# Reading the binding surface of a MIP18 family-like protein

The surface this minibinder covers is built mostly from loops, with a few helical residues among them. It combines an acidic loop, a hydrophobic patch and the end of the target chain, a MIP18 family-like domain-containing protein from Lactobacillaceae. The binder meets it with helices 1 and 4.

Target sequence: MTDFKTTGMAALSQVIDPELGVDIVSLGLIYDVTNDAQGHCVVTMTLTMMGCPLTDILSNRIVTTMKAVAGVEDVAINLVWSPAWSIARMSREARVMLGV

Starting binder: DDFRPIQRAFRILFRLANEGGNMEEMQYFFNEFYRRMRDFIRDLRRRRGVNLEGEERELDEAYAEGFDPGDERNIANFFFRFLRFMRRLRRRL

The predicted pose of the binder on its target:
Amino acid sequence: MTDFKTTGMAALSQVIDPELGVDIVSLGLIYDVTNDAQGHCVVTMTLTMMGCPLTDILSNRIVTTMKAVAGVEDVAINLVWSPAWSIARMSREARVMLGV
Amino acid sequence: DDFRPIQRAFRILFRLANEGGNMEEMQYFFNEFYRRMRDFIRDLRRRRGVNLEGEERELDEAYAEGFDPGDERNIANFFFRFLRFMRRLRRRL
């Protein structure tokens, strides 16, 4: 039985940051994803951008993507600023793609 | 156009931030990174004849906001801002 976090992270890896061309999981922006017995999914993530239009675009893509996952009825985004994002959260593959 | 020198400069600053370089050292390399970016943009304008006024203004604004190595959110904001800036610049070329 695969736990929900594994399934949710795989689904979220389909969500691409439109400016960087790299998925939001590889960028290290997703801290956790949970789904309760009633299908209430919570995506805990951070953003390193001041309230720009990309926040809305990514939020909508996340909700759409997670609603397609089996057992998910609704999706809430828990936007956090702690712990701070660090480049250690970025995958090695993403760092190579971005030249960092 | 060769982005490798700028990417190397960015990696040096990033390594210092991750390894806990002192604030004076990190500020020094941030200033050097800005100078190299400005020179890169100036050279690009000359060689390509492209209007990069928006990009130059964005770079100057980022420098004026400063780099605070004691503030993890500022560090993260700077790195993502630079990554996005470089991506947009490459699409212009």

All structures and binding effects here are model predictions, and experiments could show something different. Each candidate makes one or more swaps in the working design, the best binder so far.

## The rims of helices 1 and 4

The first candidate, with N18D, E61R and F79L, is probably a stronger binder than the start. Binder N18 only grazed target I87, whereas D18 rests against it and forms a salt bridge with target R95. Binder L79 also reaches I87, while position 61 stays clear. The charge pair is a plausible contributor, and all three swaps carry forward.

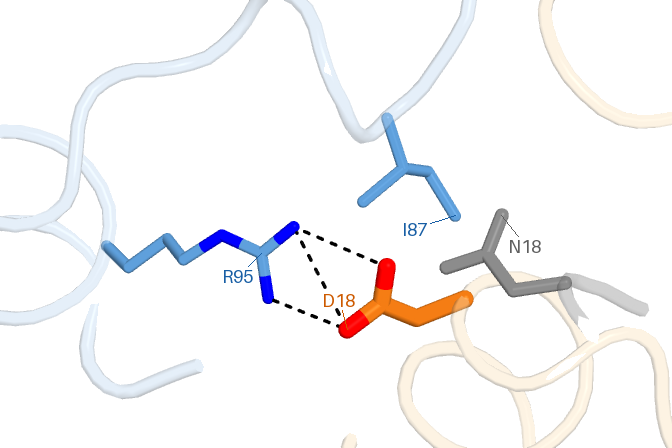
N18D beside target I87 and R95, with the old side chain gray, the new one orange and target residues blue. Throughout, dashed lines are the polar contacts of just the one model drawn; the text counts only contacts that most of the models share.

With R73D, F78V and R81N, predicted affinity comes out ahead. Binder N81 hydrogen-bonds to target T48 and touches M50, replacing the arginine's contact with M49. Position 73 trades target W81 for A84, and 78 has no lasting contact. The credit cannot be divided, and the trio joins the working design.

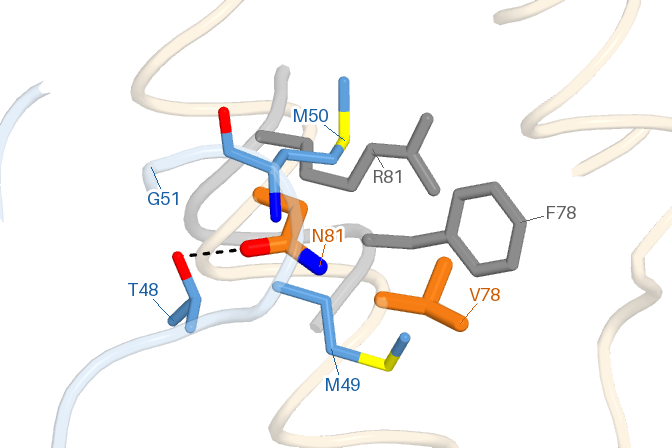
R81N and F78V, with target T48, M49, M50 and G51.

## The middle of helix 4

In the D18G, A62I and F80Y candidate, predicted recognition is far poorer, and no reliable complex emerges. Glycine removes the binder's partner for target R95. Tyrosine adds a hydroxyl where binder F80 nestled among target L20, L29, T48, W85 and M90. Either could hurt, while position 62 was away from the interface.

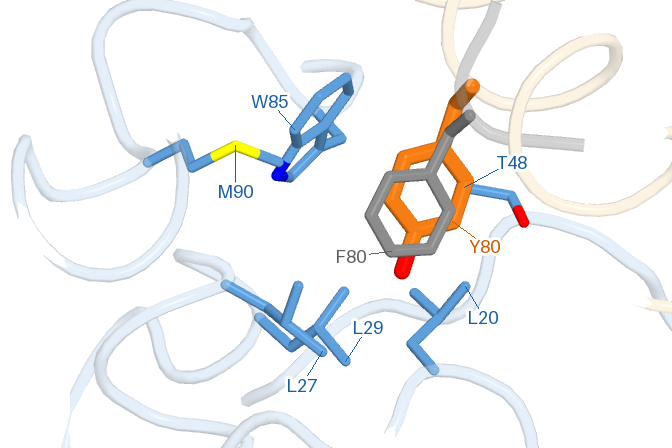
F80Y among target L20, L27, L29, T48, W85 and M90.

The sequence containing R87Y alone is predicted to bind more tightly. The arginine touched target L20 and hydrogen-bonded to its backbone. The tyrosine lies against both L20 and L98 and bonds to the L98 backbone instead. A ring with a polar tip seems well suited to these leucines, and it stays.

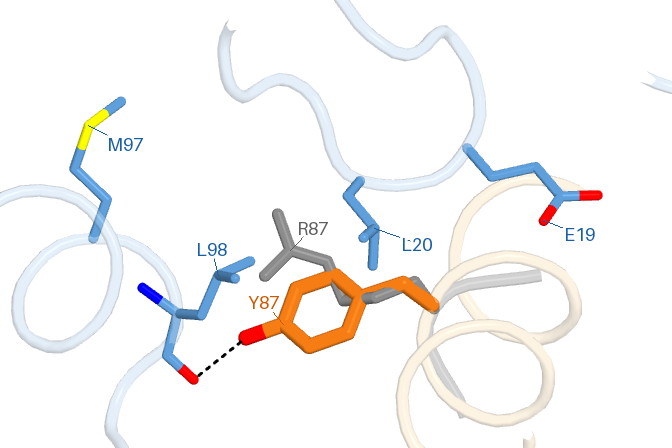
R87Y with target E19, L20, M97 and L98.

Versus the working design, the E58F, N77D and R88Y candidate is probably the weaker binder. Y88 still touches target E19 but cannot keep the arginine's salt bridge, and binder R84 loses its own bridge to E19. That may explain the drop, since binder position 77 only skims the target and 58 stays clear.

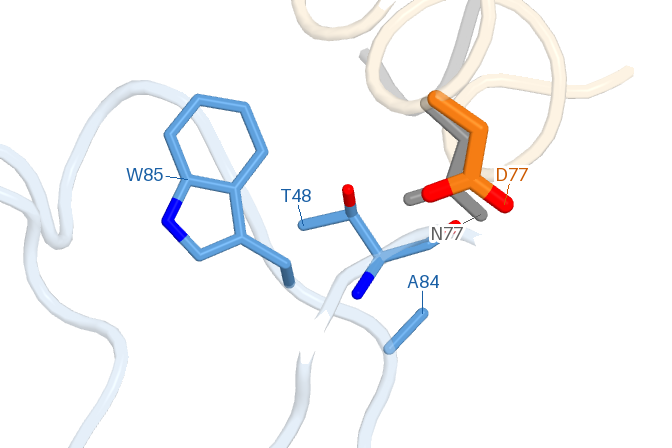
N77D near target T48, A84 and W85.

The computed affinity of the F80W candidate comes out behind. Tryptophan gains target L27 and a hydrogen bond to T48, but both it and binder F14 lose touch with target M90. The larger ring may fit the hollow less well.

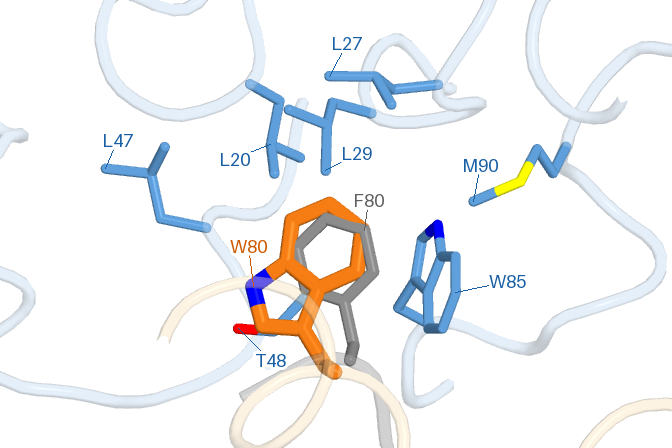
F80W with target L20, L27, L29, T48, W85 and M90.

With A76L, modelled recognition is far poorer. The alanine sat against target W85, whereas leucine contacts S86. On helix 1, binder F14 loses target M90 and R95, and D18 loses its salt bridge. The extra bulk appears to shift the binder's seating.

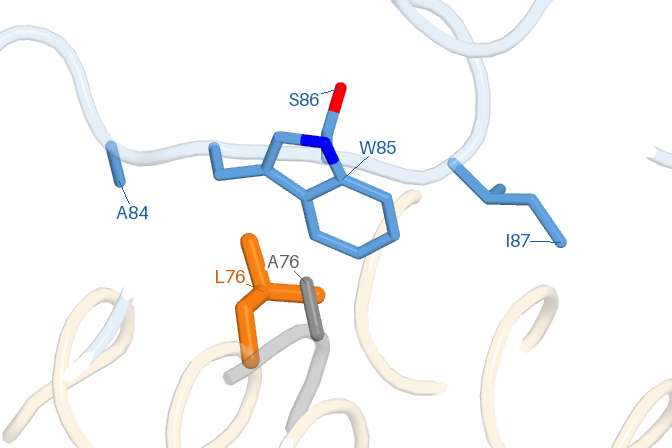
A76L beside target A84, W85, S86 and I87.

The N81G sequence is expected to bind more loosely. Glycine gives up the hydrogen bond to target T48, and binder F14 again slips off target M90 and R95. This supports a role for the asparagine, although glycine may also loosen the helix.

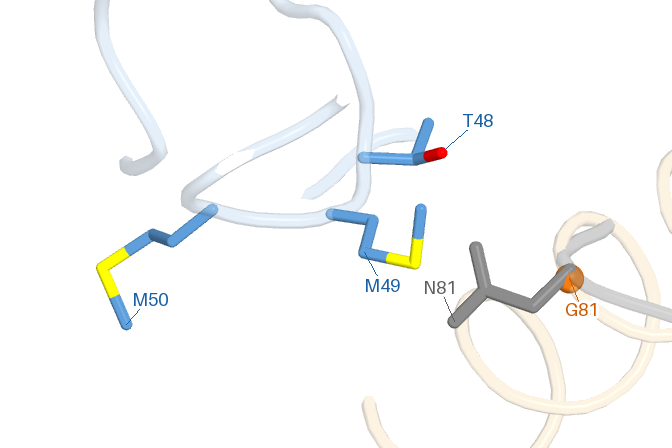
N81G near target T48, M49 and M50.

## The face of helix 1

Combining F14M, R15L and D18Y probably makes a much weaker binder. Binder F14 spanned target I87, M90, R95 and V100, but methionine keeps only I87. Y18 touches target S86 and I87 without the R95 salt bridge, and L15 loses the arginine's faint contacts. Hydrophobic character alone seems insufficient here.

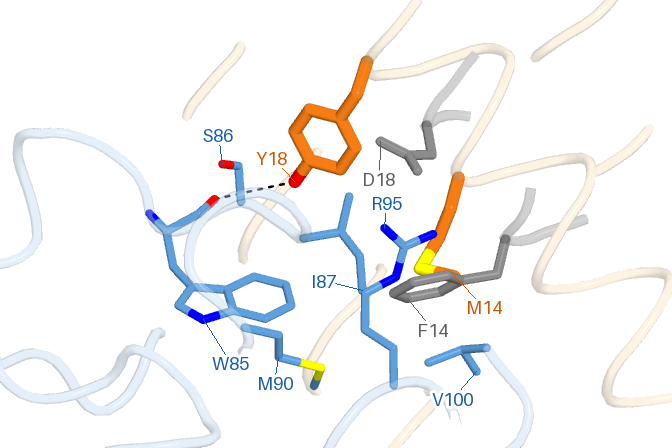
F14M and D18Y with target W85, S86, I87, M90, R95 and V100.

## Along the acidic loop

For R11E, R84I and F85E, predicted affinity falls far behind. Binder I84 touches the loop but cannot replace the arginine's salt bridges to target D17 and E19. Binder E11 largely withdraws from target G99 and V100, and position 85 has no lasting contact. Losing either arginine could matter.

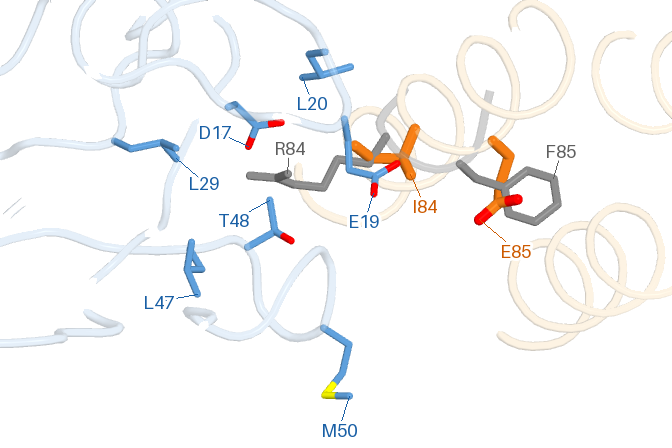
R84I and F85E, with target D17, E19, L20 and T48.

In the R88E candidate, computed recognition is far poorer. A salt bridge to target E19 becomes a close meeting of negative charges, and binder F14 and F80 both lose target M90. With no other swap present, repulsion is the likely cause.

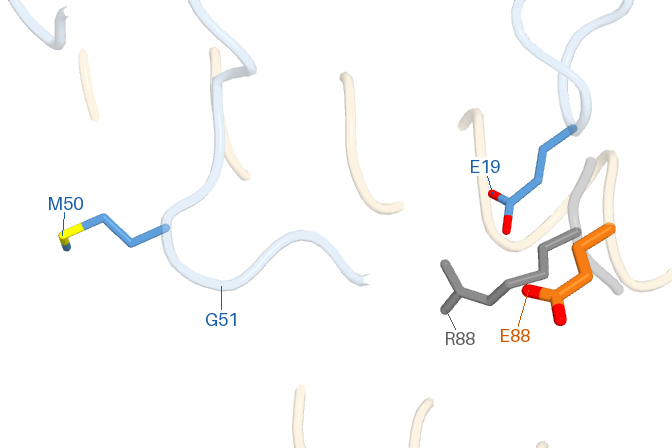
R88E with target E19, M50 and G51.

The sequence with F14L and R84K is predicted to bind much more loosely. Binder K84 preserves the bridges to target D17 and E19. Binder L14 keeps target I87 and V100 but misses M90 and R95, and the D18 salt bridge disappears. The contacts point toward the lost ring, without clearing the lysine.

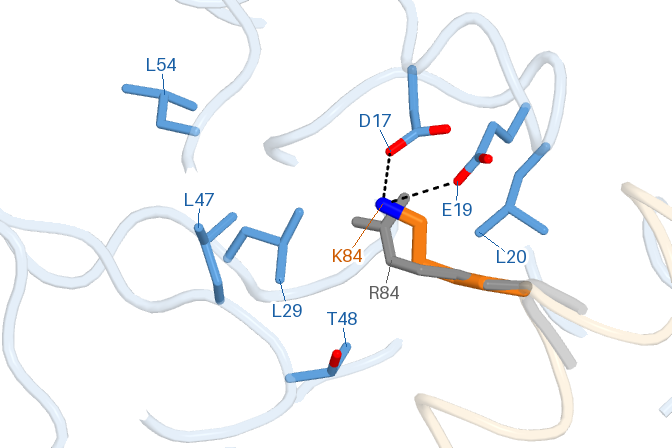
R84K with target D17, E19, L20 and L29.

The R84K, Y87K and R91L candidate is probably much weaker than the working design. This time binder K84 bridges to target E19 but not D17. Binder K87 keeps target L20 but loses L98, and L91 abandons the arginine's contacts with target P18 and E19. These losses cannot be weighed separately here.

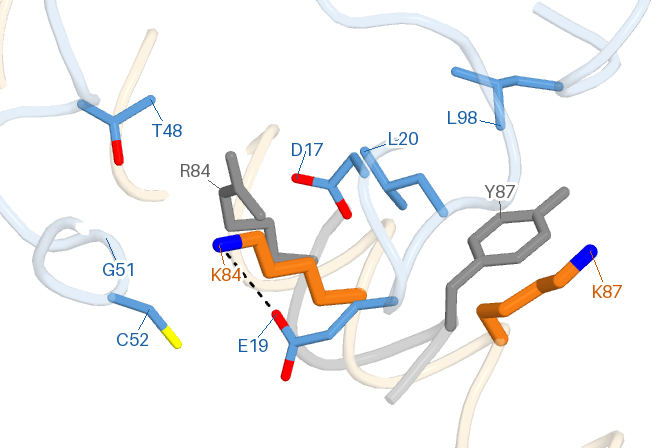
R84K and Y87K with target D17, E19, L20 and L98.

With I12R and R91L, modelled affinity comes out ahead. Binder L91 only brushes target P18 and E19, so the arginine's hydrogen bond to the P18 backbone appears dispensable. Position 12 stays clear of the target, though binder R15 gains a bond to the target V100 backbone. The contacts leave the gain largely unexplained, and both swaps are kept.

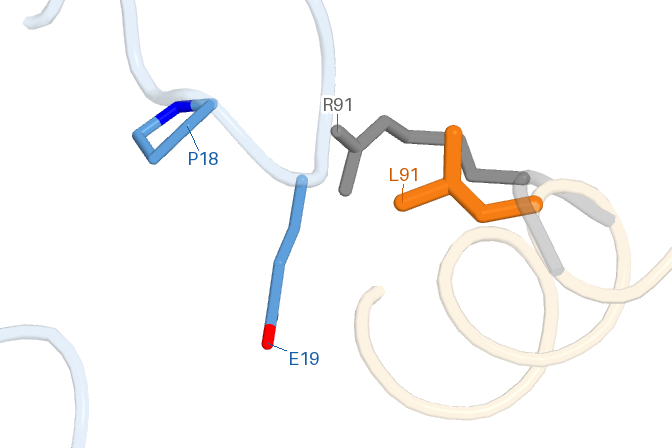
R91L beside target P18 and E19.

## The target's tail and the hydrophobic patch

In the Q7D, R11L and R84V candidate, predicted recognition is far poorer, with no dependable binding pose. Binder Q7 and R11 had hydrogen-bonded to the backbones of target L98 and G99, and R84 had paired with the acidic loop. The replacements are poorly equipped for those jobs.

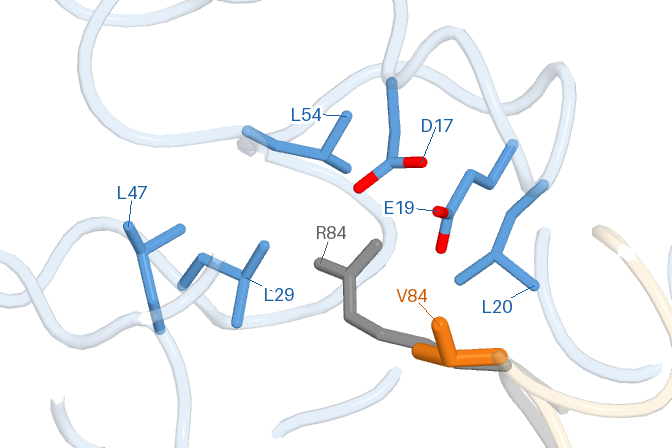
R84V, laid onto the earlier design's pose, with target D17, E19 and L20.

The sequence carrying R11Q, D18R and Y87M is expected to bind much more loosely. Binder Q11 keeps the bond to target G99 but loses V100. M87 still touches target L20 and L98, without the tyrosine's hydrogen bond. Binder R18 puts positive charge beside target R95, plausibly turning attraction into repulsion.

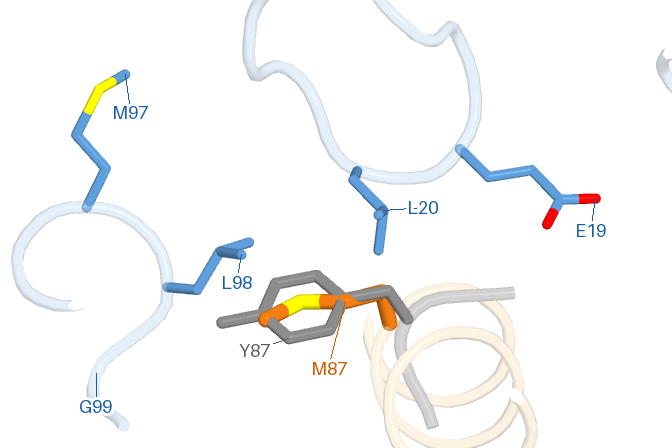
Y87M with target L20, M97, L98 and G99.

Together, F10L, F14Y and R88N probably give a much weaker binder. L10 keeps target V100, but Y14 holds only I87 and V100, losing the phenylalanine's reach to W85, M90 and R95. Binder N88 gives up the salt bridge to target E19. Both losses are plausible causes.

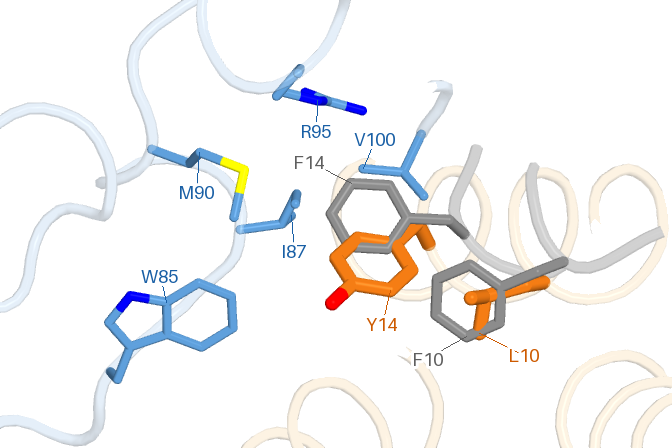
F14Y and F10L with target W85, I87, M90, R95 and V100.

With A17L, D18M and F80N, computed affinity comes out far behind, and the binder cannot be placed reliably. Position 17 had only skimmed target I87. M18 lacks the charge to pair with target R95, and N80 offers a small polar group where a ring filled the hollow, which likely contributes.

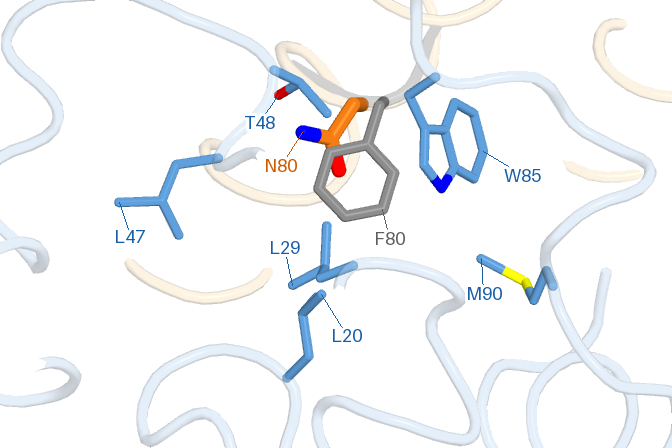
F80N, laid onto the earlier design's pose, with target L20, L29, T48, W85 and M90.

## What this surface wants

The best design carries I12R, N18D, E61R, R73D, F78V, F79L, R81N, R87Y and R91L. Its interface is modelled with confidence, and it is predicted to bind far better than the start.

Final binder: DDFRPIQRAFRRLFRLADEGGNMEEMQYFFNEFYRRMRDFIRDLRRRRGVNLEGEERELDRAYAEGFDPGDEDNIANVLFNFLRFMYRLRLRL

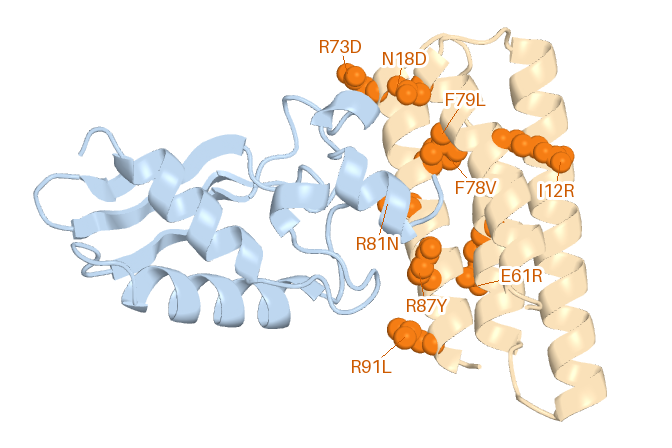
The final complex, with the target pale blue, the binder pale orange and side chains that differ from the start as orange spheres.

The predictions favor a core of binder phenylalanines: F80 in the hollow lined by target L20, L29, W85 and M90, and F14 across target I87, M90, R95 and V100. Nearby, they favor a small A76 against target W85, N81 bonding to target T48, and Y87 linking target L20 and L98.

Around that core, they favor complementary charges, with binder R84 and R88 facing target D17 and E19, and binder D18 facing target R95. Binder Q7 and R11 hold the backbone of the target's tail. Evidence for binder positions 7, 11, 14, 18 and 84 is less direct, because they only change alongside others.

The single swaps give the clearest predicted warnings: avoid bulk at binder position 76, a larger ring at 80, glycine at 81 and negative charge at 88.